A binder at this site on 6-carboxy-5,6,7,8-tetrahydropterin synthase from Leptospiraceae faced a surface of mixed chemistry. Nonpolar side chains such as phenylalanine, isoleucine and leucine lay among acidic groups and histidine rings, so covering the greasy parts meant also accommodating their polar neighbours. The binder was a nanobody, numbered here sequentially along its chain rather than by an antibody scheme. All structures and outcomes below were computed predictions, untested by experiment.

Target sequence: MFFREAGKFYIRIEERFESSHFLYKYFPDGSDEPIHGHSFKVEVYLSGKKNIGEDGISFDFLTSKKRLRALVAELDHILINEHSDFKKTNPTSENLARWFYSGLKESVHGAEGKVERIVIHEGPENLAFFEPAQG

Starting nanobody: QVKLQESGGGLVQPGESLTLSCAVSVRVQALLTAGWYRQAPGKQREMVASIDMFGKIDYLDSVKGRFTVSRDNTKNTVKLQMNSLKPEDTAIYYCNAKEKIKAVYYNYWGQGTQVTVSS

Each mutant was built on, and compared with, the best design up to that point, called the template.

The first mutant carried p.Leu32Glu in CDR1, where the binder's leucine had rested against the target's His77. Adding this swap was predicted to make binding much weaker. No reliable bound arrangement emerged, and the template stayed. A carboxylate probably made a poor substitute for a nonpolar surface against the histidine ring, especially on a target already rich in acids.

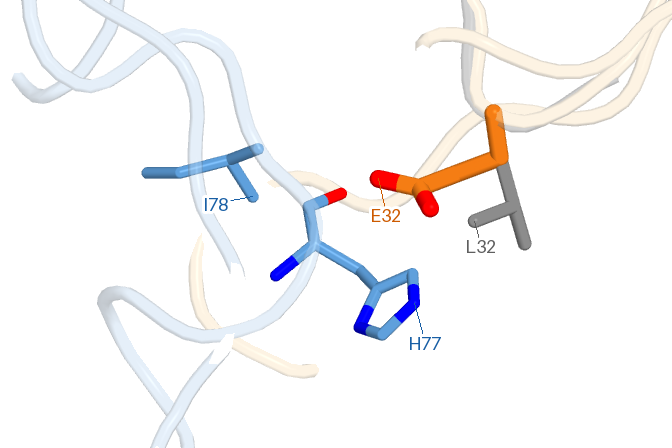
The p.Leu32Glu mutant overlaid on the template's pose near target His77 and Ile78, with the old side chain gray, the new one orange and target residues blue. Throughout, dashed lines are the polar contacts of just the one model drawn; the text follows the consensus of the predictions, so the two can differ.

Next came p.Leu32Ser + p.Ala103Gly, which shrank both the leucine on target His77 and a CDR3 alanine touching target Ala73. Predicted binding worsened sharply, and the nanobody could not be placed with confidence. Both swaps removed nonpolar surface, and glycine may also have made the loop floppier, but their shares of the loss could not be separated.

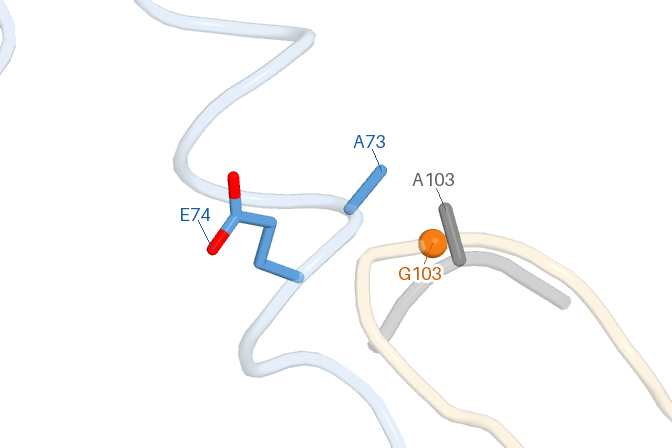
The p.Ala103Gly swap beside target Ala73 and Glu74.

In p.Ala30Tyr, a large ring replaced the CDR1 methyl group that met the target's Leu79. The modelled hold on the target loosened greatly, leaving no trustworthy pose. Alanine could reach its partner only from close range, so the likely trouble was too little room for tyrosine.

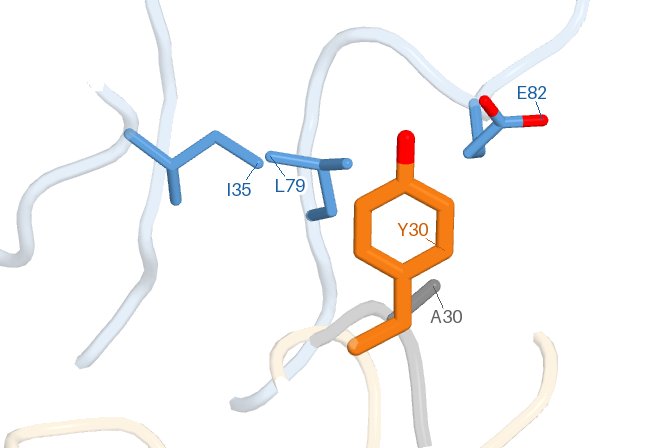
The p.Ala30Tyr swap with target Ile35, Leu79 and Glu82.

The swap p.Leu32Pro returned to the leucine lying on target His77. It was expected to leave binding about the same, and it was not kept. Proline still touched His77, suggesting that its compact nonpolar ring could stand in for leucine. Elsewhere, binder Arg27 lost touch with target Phe22, and binder Lys102 with target Glu74 and His83. The contacts did not explain why those losses cost so little.

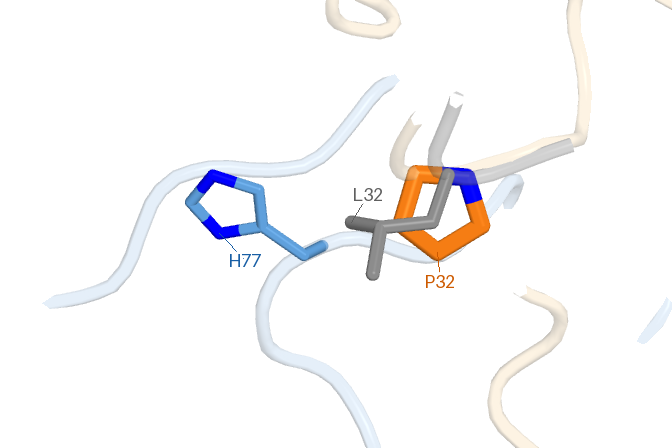
The p.Leu32Pro swap next to target His77.

With p.Gln29Arg, a positive charge arrived where a CDR1 glutamine had leaned on the target's Ile35. Computed binding worsened markedly, and no dependable complex was found. An acidic target might seem to invite arginine, but the immediate partner here was a hydrocarbon, which probably suited a shorter, neutral side chain better.

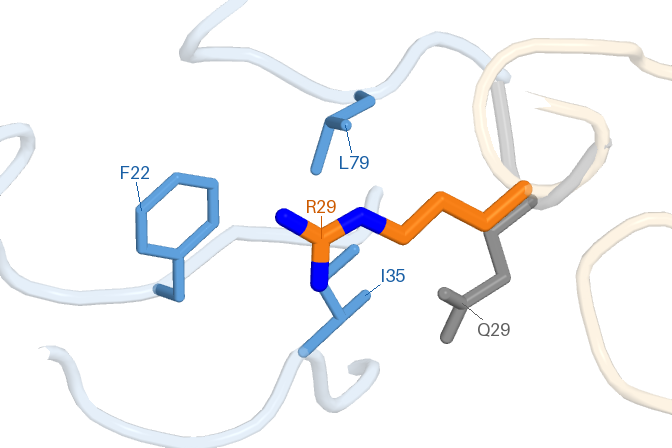
The p.Gln29Arg mutant overlaid on the template's pose, with target Phe22, Ile35 and Leu79.

The swap p.Arg27Ser shortened a CDR1 arginine that both lay against target Phe22 and formed a salt bridge with target Glu82. The binder's predicted hold loosened, though less drastically than in the earlier losses. The pose was again uncertain. Serine had neither the reach nor the charge of arginine, and so presumably gave up both interactions.

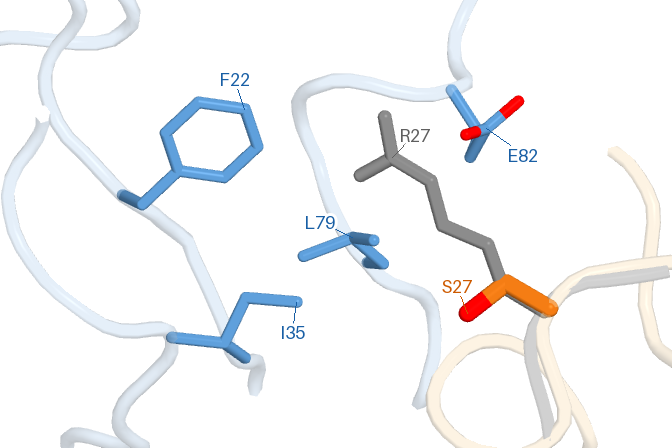
The p.Arg27Ser swap among target Phe22, Ile35, Leu79 and Glu82.

Another mutant, p.Leu32Tyr, put an aromatic ring in place of the leucine on target His77. Adding it was predicted to make binding tighter, and this mutant became the template. Tyrosine kept the same partner, so the gain probably came from a better fit, with a broad, flat ring covering the histidine. That reading matched the series at this position: leucine and proline offered serviceable nonpolar surfaces, whereas the mutants carrying glutamate or serine fared badly.

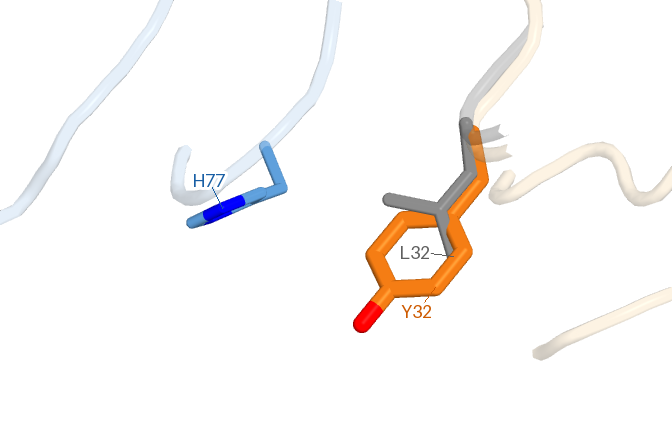
The p.Leu32Tyr swap next to target His77.

On the new template, p.Arg27Asp + p.Phe54Tyr changed two loops. Binder Arg27 still touched target Phe22, although its salt bridge was no longer evident, while Phe54 in CDR2 sat against target Glu18, Ser19 and His77. Modelled binding worsened steeply, with no credible pose. Aspartate brought a negative charge near the target's Glu82, and tyrosine added a hydroxyl that may have lacked space or a partner. Either or both could have been responsible.

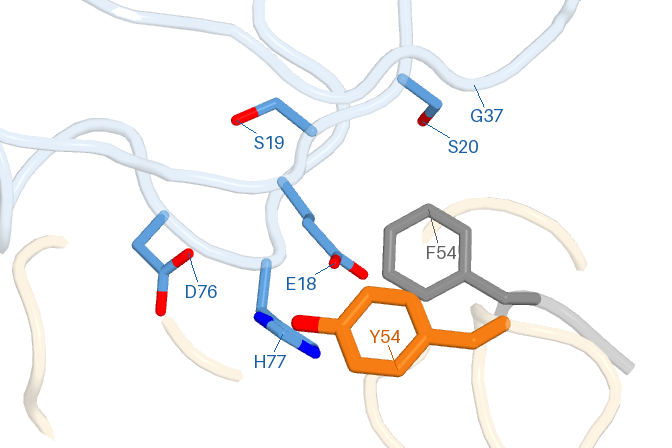
The p.Phe54Tyr swap overlaid on the template's pose, with target Glu18, Ser19, Ser20, Gly37, Asp76 and His77.

The single swap p.Phe54Met exchanged that same ring, on target Glu18, Ser19 and His77, for a flexible thioether chain. The computed hold loosened greatly, and the binder's position became unreliable. Because methionine is also hydrophobic, greasiness alone seemed insufficient. The rigid, flat shape of phenylalanine probably mattered for spanning the target's strand and the adjacent histidine.

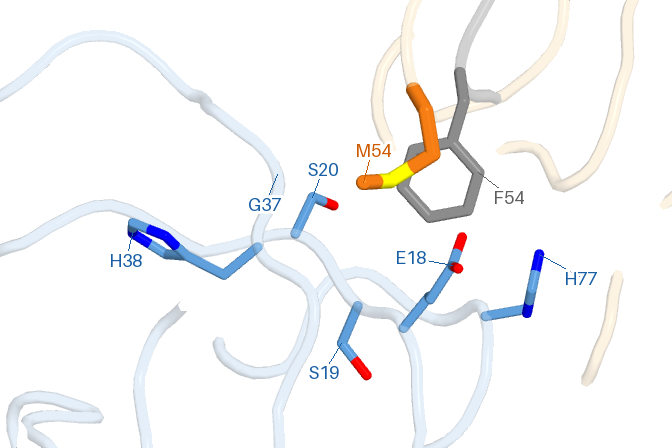
The p.Phe54Met swap with target Glu18, Ser19, Ser20, Gly37, His38 and His77.

In CDR3, p.Lys100Met replaced a lysine that hydrogen-bonded to the backbone of target Ala73 and Asp76 and lay along target Ile78. This swap was expected to make binding far weaker. No convincing complex remained. Methionine resembles the hydrocarbon stem of lysine but lacks its ammonium tip, which pointed to the backbone hydrogen bonds as the important loss. Carbonyl oxygens near the end of a helix, as these appeared to be, make good partners for a positive group.

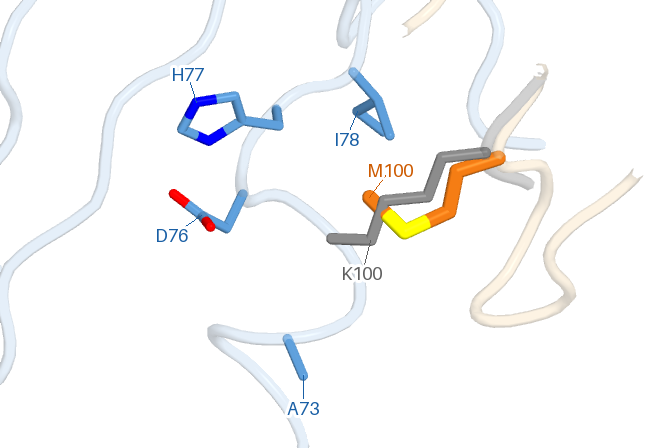
The p.Lys100Met mutant overlaid on the template's pose, with target Ala73, Asp76, His77 and Ile78.

The pair p.Phe54Thr + p.Lys100Trp altered both the ring on target Glu18, Ser19 and His77 and the lysine reaching target Ala73, Asp76 and Ile78. Predicted binding worsened severely, again without a believable pose. Threonine was probably too small to replace the ring, and tryptophan was bulky and uncharged. Neither was tested alone, but the result agreed with the methionine mutants at both positions.

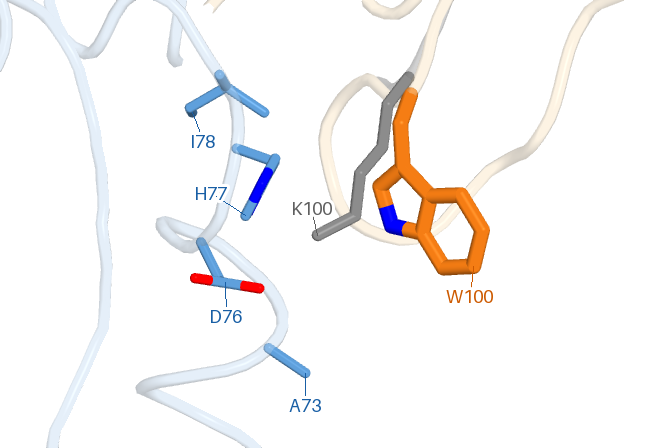
The p.Lys100Trp swap overlaid on the template's pose, with target Ala73, Asp76, His77 and Ile78.

The swap p.Glu99His changed a CDR3 glutamate that had made no consistent contact with the target. The modelled hold tightened, and the mutant became the template, retaining Tyr32. The new histidine formed a hydrogen bond with target Glu82. It likely helped in two ways, by removing a negative charge near that acid and by placing a donor at a suitable distance from it.

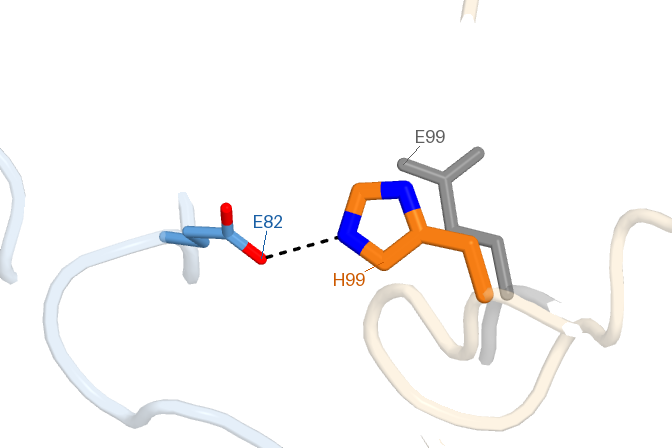
The p.Glu99His swap beside target Glu82.

Back in CDR1, p.Ala30Leu enlarged the alanine that touched target Leu79. Adding it was predicted to make binding much weaker, so it was dropped. Leucine reached target Ile35 as well as Leu79, but binder Arg27 came away from target Phe22, and binder Gln29 from Ile35. The extra bulk apparently displaced its neighbours in the loop. Together with the tyrosine mutant, this suggested that position 30 needed to stay small, even when a larger residue gained a contact of its own.

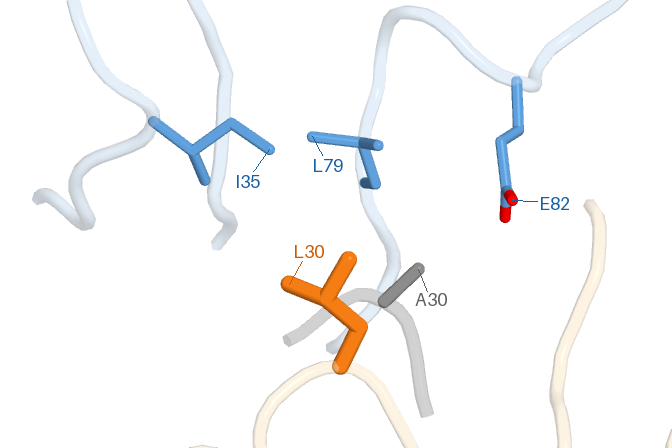
The p.Ala30Leu swap with target Ile35, Leu79 and Glu82.

In p.Asp52Gln + p.Ala103Ile, the CDR2 aspartate had no persistent target partner, while the CDR3 alanine touched target Ala73. Computed binding improved, and both swaps passed into the template. Isoleucine lay against target Glu74 as well as Ala73, whereas Gln52 still made no lasting contact. Wider coverage of the helix was a plausible explanation, consistent with the poor showing of the pair containing glycine at 103. Removing a negative charge at 52 could also have helped, so neither swap could take the credit alone.

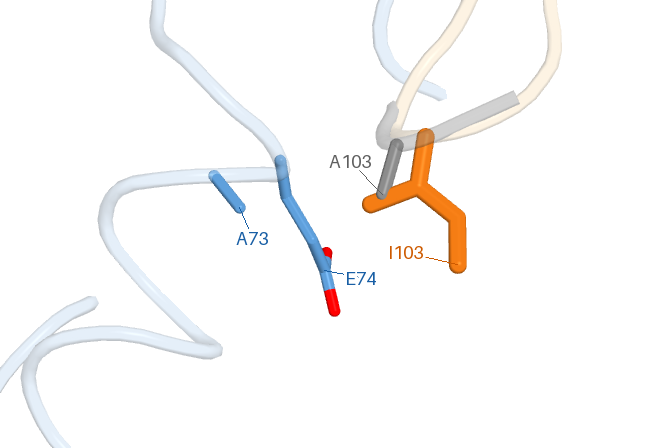
The p.Ala103Ile swap beside target Ala73 and Glu74.

The swap p.His99Tyr replaced the binder histidine that hydrogen-bonded to target Glu82. The predicted hold loosened sharply, and the histidine was kept. Tyrosine only grazed Glu82. Although it too can donate a hydrogen bond, its hydroxyl sits farther from the backbone, and the longer side chain probably could not present it to the acid.

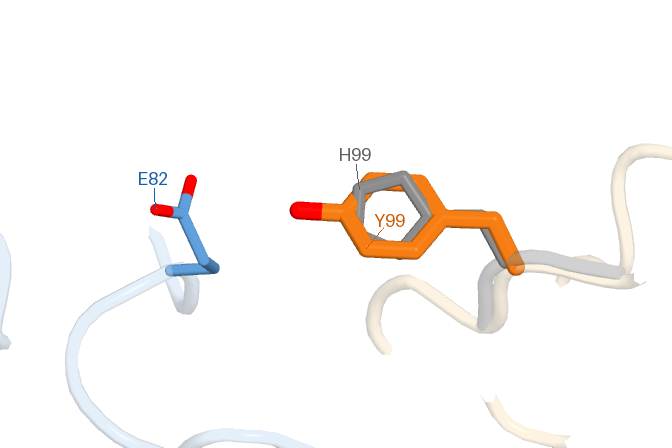
The p.His99Tyr swap beside target Glu82.

The best design overall was therefore p.Leu32Tyr + p.Asp52Gln + p.Glu99His + p.Ala103Ile. It was predicted to bind far better than the starting nanobody, although its modelled interface was only moderately confident.

Final nanobody: QVKLQESGGGLVQPGESLTLSCAVSVRVQALYTAGWYRQAPGKQREMVASIQMFGKIDYLDSVKGRFTVSRDNTKNTVKLQMNSLKPEDTAIYYCNAKHKIKIVYYNYWGQGTQVTVSS

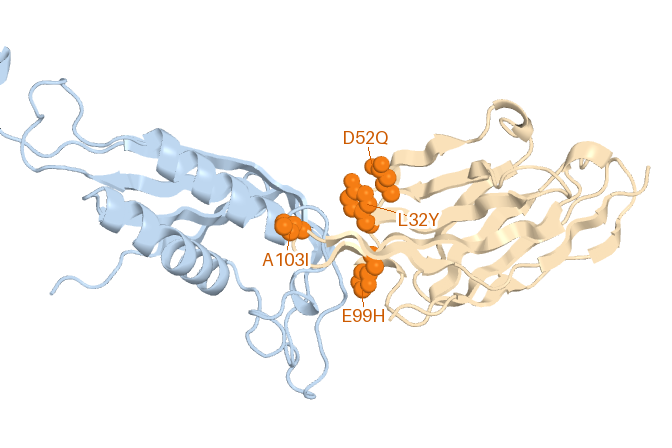
The whole final complex, with the target pale blue, the binder pale orange and the side chains that differ from the start as orange spheres.

For this target, the predictions favored aromatic rings around its His77: tyrosine at binder position 32 and phenylalanine at 54, the latter also covering target Glu18 and Ser19. In CDR3 they favored precisely placed donors, with Lys100 reaching the backbone of target Ala73 and Asp76, and His99 reaching target Glu82. Isoleucine at 103, against target Ala73 and Glu74, and neutral glutamine at 52 were supported only as a pair. In CDR1, the preferred residues were a long arginine at 27 on target Phe22 and Ile35, glutamine at 29 on Ile35, and a small alanine at 30 on Leu79.

The final model also placed binder Met53 on target His77 and Ile78, binder Ile101 on target Glu82, and binder Lys102 against target Glu74 and His83 with a hydrogen bond to Ser84, though none of these positions was varied. The predictions argued against bulk at 30, arginine at 29, serine at 27, acid at 32, tyrosine at 99, and giving up either the phenylalanine ring at 54 or the lysine's charged tip at 100.